# Nanobody substitutions against a Rhodoblastus ISL3 family transposase

The surface that the nanobody covered on this ISL3 family transposase from Rhodoblastus combined a proline-rich N-terminal segment, short helical stretches, a strand and a loop bearing aromatic side chains. The target sequence may represent a single domain of the protein.

Target: MAESAPPTIADLKRMGLTGVLPLCRDCKHSGAVDFDALHLPDDTPFPLILRARRFRCEHCGSRDCQVTPDWRNYRASGMGR

Starting nanobody: QVQLVESGGGSAQPGGSLRLSCAVSGSSSRIAVAGWFRQAPGKQRELVARIIIVDGSTNYADSVKGRFTISRDNGWNTVYLQSNSLKPEDSAVYYCNVILFSFVTYGIYNYWGQGTQVTVSS

Folding the sequences together gives this model.
């Protein structure tokens, strides 16, 4: 089975996403970071976002954040947000 | 190998209820988004309900709002559609759809179930 390559920022935007979501492992706070605020080219693959930027919890300052695409705005089959 | 197993379809009387289940196995990737779609003969497939796993937020088609409820189990490997107050226009093949995201490869994987028939008699 062929595996999917990691998505770029452009790929995620085409899925309707607007950013990434750091989730603090210490206090469980999350706060989205818009793709535009990352200041990275749209062809940047997701793993390189994680290497190019350091995420800190806005609530407690922890560097122990798990970062995912922000799926909260995901769109499929033409459905609105 | 990822497998999607749908269950819970069948026949109902108007006003009745059915509970659809969609279980994902064979993957270490986590469900990020799950949804139910349906397709009646001669019509296009339409979204019925969607849940975003990270925050539990939901979205429903207007035609099912207030009657259908999408939910997830605590393990995040099974998604349910509780379908109440069923009407003949709810008759369709219902498909589970999941988006998986890997924290190992960062890949995104889109899987569809095989479909389960729901028939509400007129």
């Amino acid at each position: 089975m062929a595996e999917s390559a990691p998505p770029t920022i452009a790929d995620l935007k085409r899925m309707g996403l607007t950013g990434v979501l750091p989730l603090c492992r210490d206090c469980k706070h999350s706060g989205a970071v818009d793709f535009d605020a990352l200041h990275l080219p749209d062809d940047t693959p997701f793993p390189l976002i994680l290497r190019a930027r350091r995420f800190r919890c806005e609530h407690c300052g922890s560097r122990d954040c798990q970062v995912t695409p922000d799926w909260r705005n995901y769109r499929a089959s033409g459905m609105g947000r | 190998q990822v497998q999607l197993v749908e269950s819970g379809g069948g026949s109902a009387q108007p006003g009745g209820s059915l509970r659809l289940s969609c279980a994902v196995s064979g993957s270490s990737s986590r469900i990020a988004v799950a949804g139910w779609f349906r397709q009646a003969p001669g019509k296009q497939r339409e979204l019925v309900a969607r849940i975003i796993i990270v925050d539990g937020s939901t979205n429903y088609a207007d035609s099912v709002k207030g009657r259908f409820t999408i939910s997830r189990d605590n393990g995040w490997n099974t998604v349910y559609l509780q379908s109440n107050s069923l009407k003949p226009e709810d008759s369709a093949v219902y498909y589970c759809n999941v988006i998986l995201f890997s924290f190992v490869t960062y890949g995104i994987y889109n899987y569809w179930g095989q479909g389960t028939q729901v028939t509400v008699s007129s």

All structures and changes in binding described here were predicted, and none was measured. Residues are numbered sequentially along each chain, without an antibody numbering scheme. Every substitution was in the binder, and each design was compared with the parent sequence, meaning the best one up to that point.

## Target W71 and the CDR2 and CDR3 contacts

Design 1 combined I99F and F103S in CDR3. Binder I99 had rested against target W71 and Y74, and F103 against target Q66 and T68. The design ranked lower. F99 kept both aromatic partners and reached target M15, but S103 made no lasting contact and binder F101 lost its hold on W71. Crowding by the new ring or the loss of nonpolar surface at 103 could have been responsible.

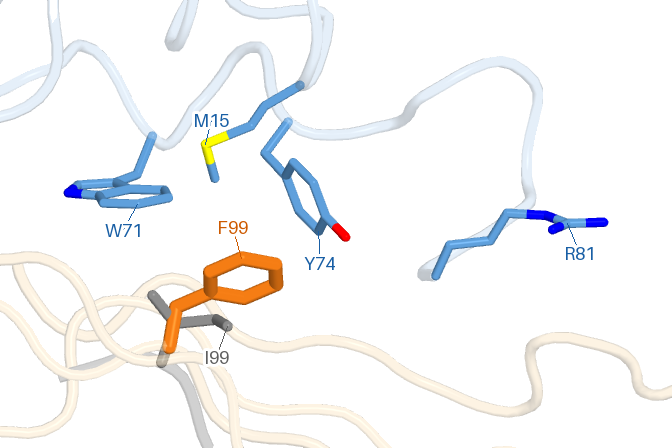
I99F with target M15, W71 and Y74; in close-ups, the old side chain is gray, the new one orange and the target blue. Only one of the repeated predictions is pictured each time, with dashes for its possible hydrogen bonds; the text counts only contacts that most of the models share.

Design 2 carried I52G and I108G. In CDR2, I52 had touched target W71 and R72, while I108 in CDR3 had touched target P7, M15 and W71 and formed a backbone hydrogen bond to target S4. Predicted affinity was far lower, and the complex could not be modelled reliably. The glycines removed two hydrophobic neighbors of W71 and may also have loosened both loops.

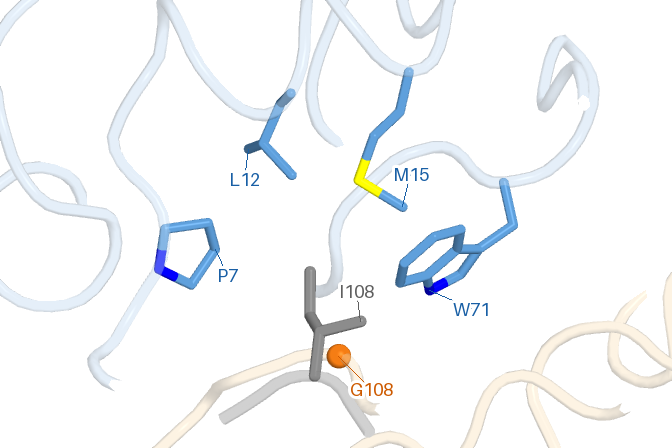
I108G, overlaid on the parent's pose, with target P7, L12, M15 and W71.

In design 3, I52P was paired with Y106R, replacing a CDR3 tyrosine that had lain against target F46, P47 and L50. This design ranked far lower, again without a dependable binding mode. Proline may have distorted CDR2, and arginine brought a charge to a nonpolar patch, but the effects could not be separated.

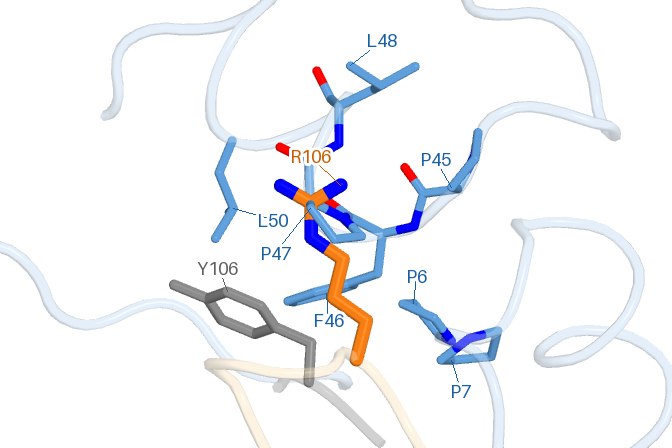
Y106R, overlaid on the parent's pose, with target F46, P47 and L50.

## The target's N-terminal segment and F46 patch

Design 4 introduced A32Q in CDR1 and G107R in CDR3. A32 had contacted target W71, and G107 had only grazed target S4. The design was expected to be a stronger binder and became the parent sequence. Q32 added a hydrogen bond to W71, while R107 lay along target E3, S4, A5 and P6 and hydrogen-bonded to the S4 backbone. These additions apparently outweighed the loss of binder F101's contact with W71 and of the links from binder I108 and Y109 to S4.

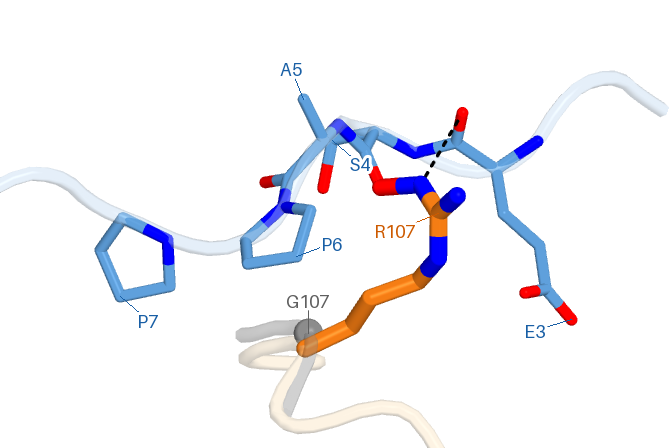
G107R beside target residues E3 to P7.

Design 5 combined Y106R with R107I, altering the residues that covered the target's F46 patch and its E3 to P6 stretch, respectively. Predicted affinity was lower. R106 still reached target F46, P47 and L50 and added P6. I107 touched target E3, A5 and P6 but could not supply a side-chain hydrogen bond to S4, and binder I108 lost target M15. Similar contacts thus seemed insufficient when the chemistry changed.

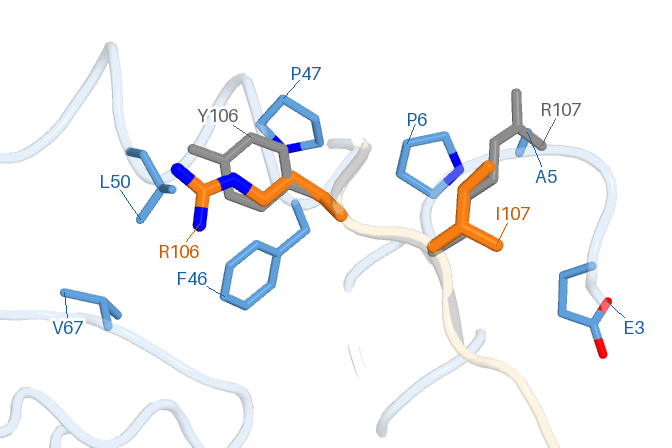
Y106R and R107I with target E3, A5, P6, F46, P47 and L50.

I52R and Y106G made up design 6, replacing the isoleucine on target W71 and R72 and the tyrosine on target F46, P47 and L50. It was expected to be a much weaker binder. R52 hydrogen-bonded to the R72 backbone but left W71, and G106 only skimmed target P6, P7 and P47. The new bond probably could not offset lost hydrophobic packing at both sites.

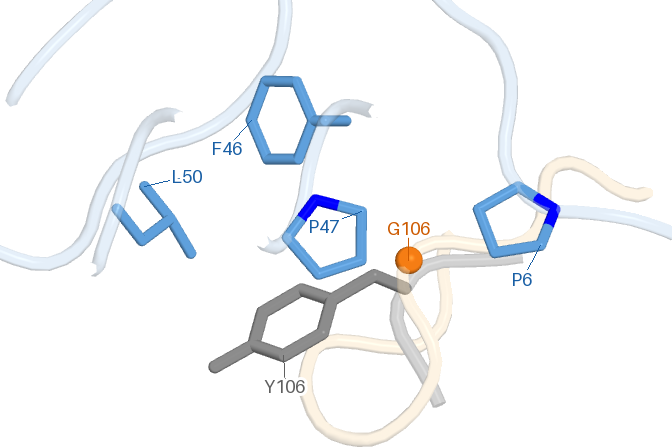
Y106G with target P6, F46, P47 and L50.

## The W71 loop and its flanking surfaces

Design 7 carried Q32F and Y109N. Q32 had hydrogen-bonded to target W71, and Y109 in CDR3 had contacted target E3. The design ranked far lower. F32 touched target T68 and W71 without that bond, N109 had no persistent partner, and binder F101 regained W71. A bulky ring at 32 or the loss of tyrosine at 109 may have been costly, although the contacts did not readily explain so large a drop.

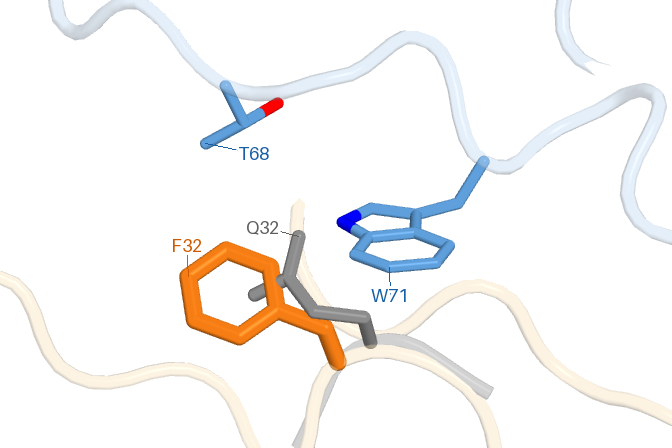
Q32F with target T68 and W71.

In design 8, I52N and F103S replaced the residues on target W71 and R72 and on target Q66 and T68, respectively. Predicted affinity was lower. N52 kept both partners and hydrogen-bonded to the W71 backbone, and binder Y109 picked up target A2, whereas S103 only brushed Q66. Both substitutions exchanged nonpolar surface for a small polar group, which may have suited these sites less well.

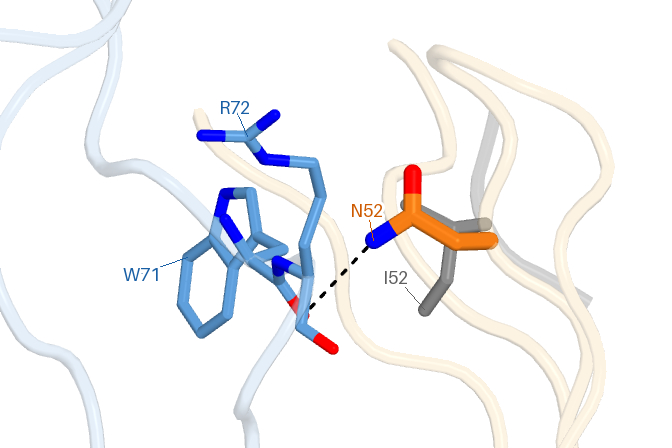
I52N with target W71 and R72.

Design 9 paired I52V with R107K, changing the isoleucine beside target W71 and R72 and the arginine along target E3 to P6. Its rank was essentially unchanged, and the parent sequence was kept. V52 preserved both contacts, while K107 lost E3 but retained S4, A5, P6 and the hydrogen bond to the S4 backbone. A branched aliphatic residue at 52 and a long, basic hydrogen-bond donor at 107 appeared to be enough.

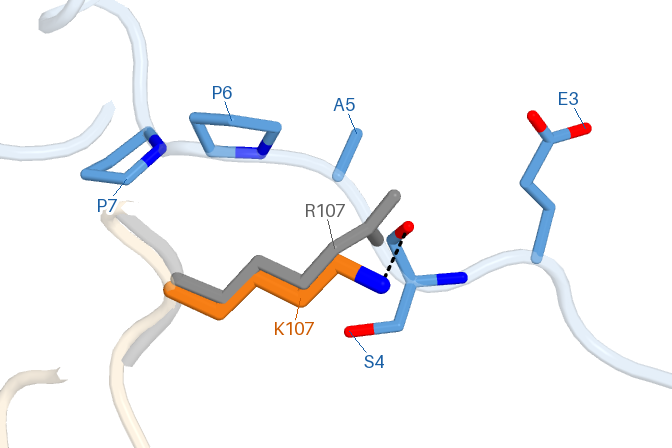
R107K beside target residues E3 to P7.

Design 10 combined F101Y and Y106H. F101 had contacted target F46, T68 and P69, sharing F46 with Y106, which also covered target P47 and L50. A much weaker binder was predicted. Y101 lost T68, and H106 retained only P47. Both residues remained aromatic, so the size and polarity of the rings probably mattered on this largely hydrophobic surface.

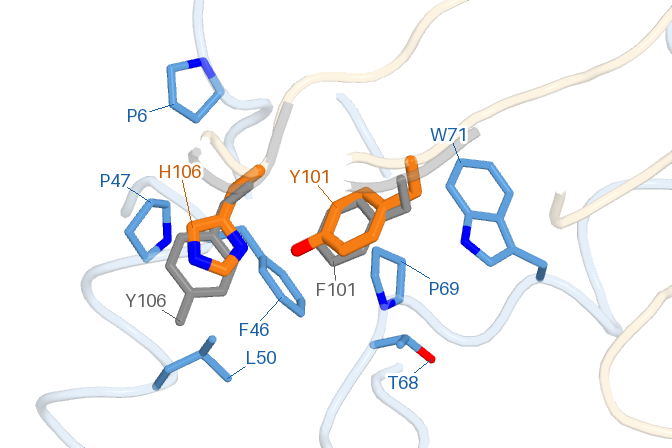
F101Y and Y106H with target F46, P47, L50, T68 and P69.

## Around target Y74

Design 11 introduced N59G and I99V. N59 in CDR2 had no regular partner, while I99 lay on target W71 and Y74. Predicted affinity was about the same. G59 stayed clear of the target, and V99 kept both aromatic contacts, suggesting that a smaller aliphatic residue sufficed. Binder F37 and L47 gained target Y74 and R75, respectively, binder I108 lost target M15, and binder R50 moved its hydrogen bond from the target's Y74 backbone to that of R72.

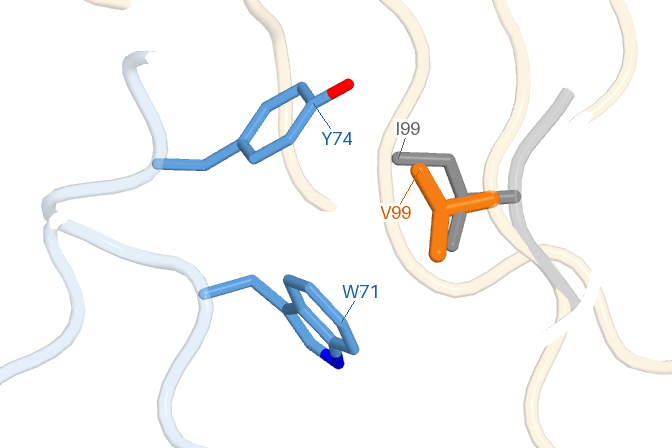
I99V with target W71 and Y74.

Design 12 carried R50M and N59Q. R50 in CDR2 had touched target Y74 and hydrogen-bonded to its backbone, whereas N59 lay off the interface. The design ranked level with the parent sequence. M50 contacted target Y74 and A76, Q59 found no partner, and binder I52 lost target R72. Nonpolar contact could evidently stand in for the arginine's hydrogen bond.

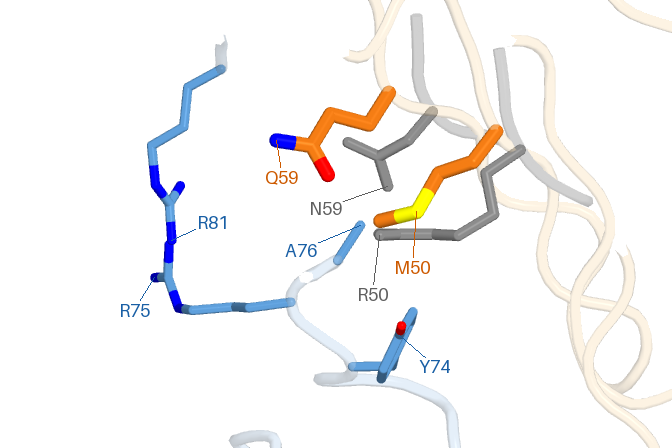
R50M and N59Q with target Y74, R75 and A76.

## The Q66 to T68 strand and neighboring contacts

In design 13, F103Y altered the ring on target Q66 and T68, and R107G removed the side chain along target E3 to P6. It ranked lower. Y103 kept both partners, but G107 made only glancing contact with target S4 and A5. Binder I108 and Y109 recovered their links to S4, and binder R50 lost its hydrogen bond to target Y74. Because the contacts at 103 survived, removal of R107 was the likelier cause.

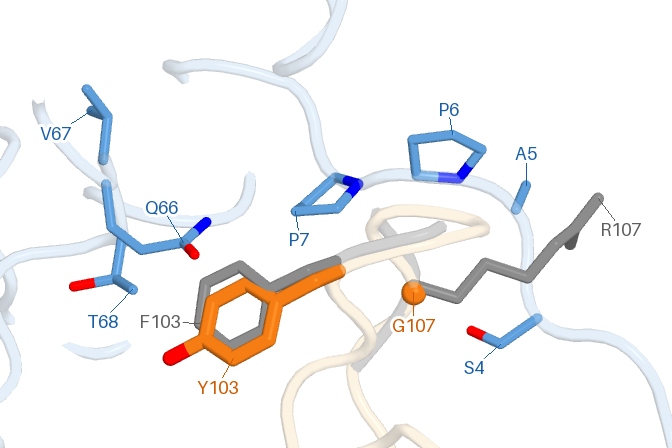
F103Y and R107G with target S4, A5, P6, Q66 and T68.

Design 14 paired I99L, at the position touching target W71 and Y74, with F103H, at the one touching target Q66 and T68. Predicted affinity did not change appreciably. All these contacts persisted, and H103 added a hydrogen bond to Q66. Binder R50 exchanged its bond to Y74 for contact with target A76, and binder F101 regained W71. The polar strand residues seemed to accept a polar side chain large enough to reach them.

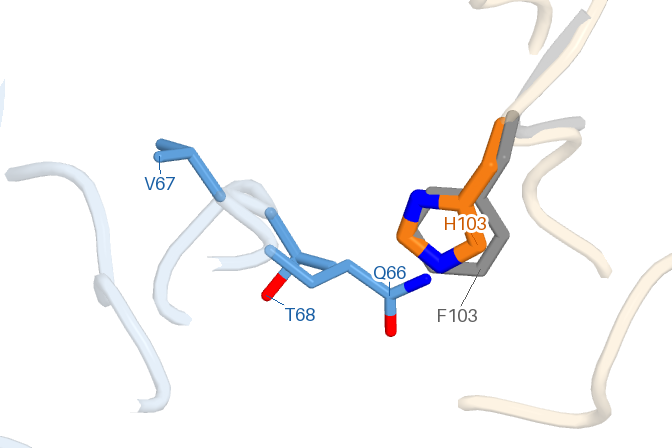
F103H with target Q66, V67 and T68.

Design 15 combined I52F and F101M. I52 had contacted target W71 and R72, and F101 target F46, T68 and P69. It was expected to be a weaker binder. F52 kept its partners and binder D55 formed a salt bridge with R72, but M101 lost F46 and binder I108 lost target M15. Methionine may have covered the F46 patch less well than phenylalanine, or the ring at 52 may have been too bulky.

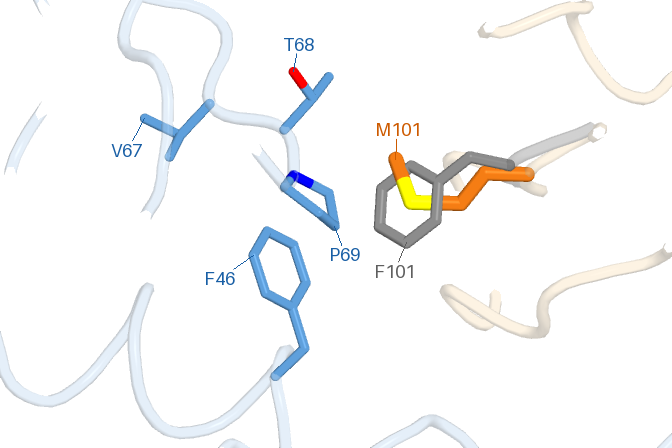
F101M with target F46, T68 and P69.

Q32A and L100A formed design 16. Q32 had hydrogen-bonded to target W71, while L100 in CDR3 had no consistent contact. The design ranked about the same. A32 still touched W71 without the bond, and A100 remained off the interface. That bond therefore seemed dispensable, pointing to G107R as the likelier source of the gain in design 4.

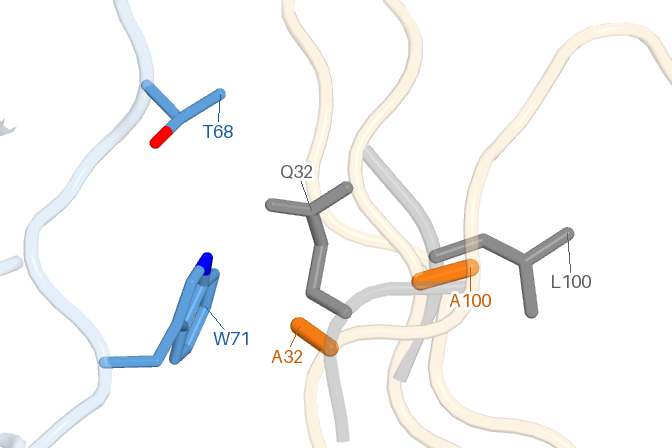
Q32A and L100A with target T68 and W71.

## The Y74 loop and the interface edges

Design 17 carried V33D and R50H. V33 in CDR1 had lain against target W71 and Y74, and R50 had hydrogen-bonded to the Y74 backbone. Predicted affinity was far lower, and no trustworthy model of the complex emerged. Since R50 had been replaceable by methionine, a charged aspartate against two aromatic rings was the more plausible cause, although H50 may have contributed.

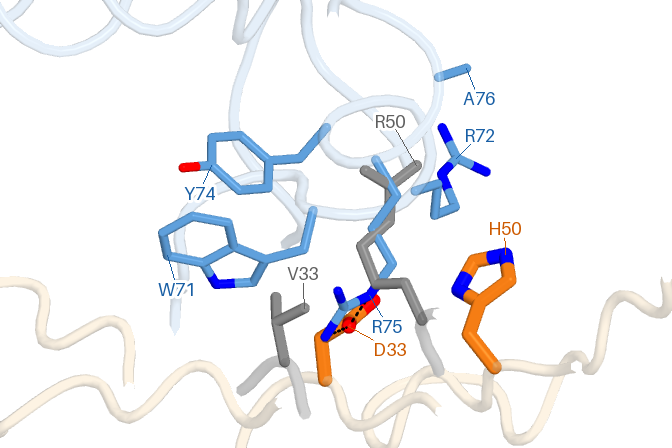
V33D and R50H with target W71, R72, Y74 and A76.

Design 18 introduced R50I and F103L, replacing the arginine bonded to target Y74 and the ring on target Q66 and T68. It ranked higher and became the parent sequence. The new residues themselves touched little: I50 grazed target Y74 and A76, and L103 kept only Q66. However, binder L47 gained A76 and binder I99 gained target M79. Removing the long arginine may have let this target loop settle closer to the binder, but neither substitution was tested alone.

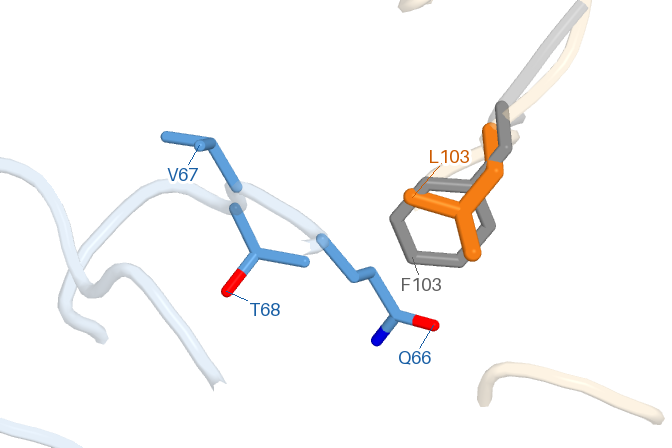
F103L with target Q66, V67 and T68.

Design 19 combined I50S and Y109V, at positions that had lightly touched target Y74 and A76 and target M1, respectively. Predicted affinity was lower. S50 had no lasting contact, and V109 only brushed target A2. Such small contact changes did not clearly explain the result, though the larger side chains may have supported the surrounding packing.

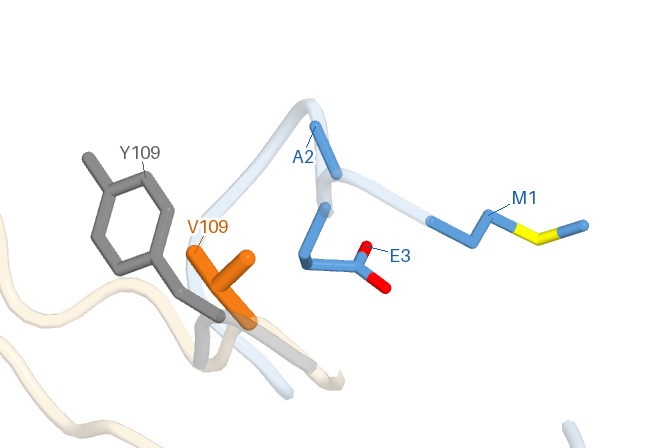
Y109V with target M1, A2 and E3.

## Requirements of the interface

Design 18 was the best overall, carrying A32Q, R50I, F103L and G107R. It ranked far higher than the starting nanobody, and its interface was predicted with confidence.

Final nanobody: QVQLVESGGGSAQPGGSLRLSCAVSGSSSRIQVAGWFRQAPGKQRELVAIIIIVDGSTNYADSVKGRFTISRDNGWNTVYLQSNSLKPEDSAVYYCNVILFSLVTYRIYNYWGQGTQVTVSS

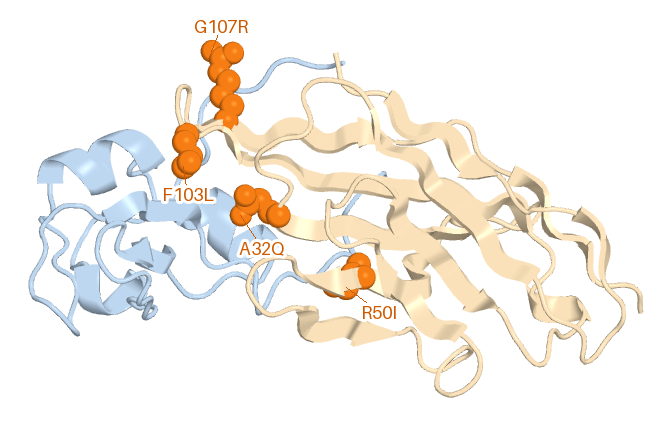
The final complex, with the target pale blue, the binder pale orange and side chains that differ from the start as orange spheres.

Because substitutions came in pairs, preferences at single positions remain inferences. The predictions favored an aliphatic surround for target W71 and Y74, supplied by binder V33, isoleucine or valine at 52, isoleucine, valine or leucine at 99, and I108. On the target's F46 patch they favored binder F101 and Y106, and along its N-terminal segment an arginine or lysine at 107 able to hydrogen-bond to the S4 backbone.

The edges were more permissive. Binder position 103 accepted leucine, phenylalanine or histidine beside target Q66, position 50 accepted isoleucine, methionine or arginine near target Y74, and position 32 accepted glutamine or alanine. Binder positions 59 and 100 appeared to matter little.

The predictions favored avoiding a charge at binder position 33, phenylalanine at 32 or 99, serine at 50 or 103, and glycine, proline, polar or aromatic residues at 52. They also argued against replacing binder F101, Y106, I108 or Y109, or giving up the basic side chain at 107.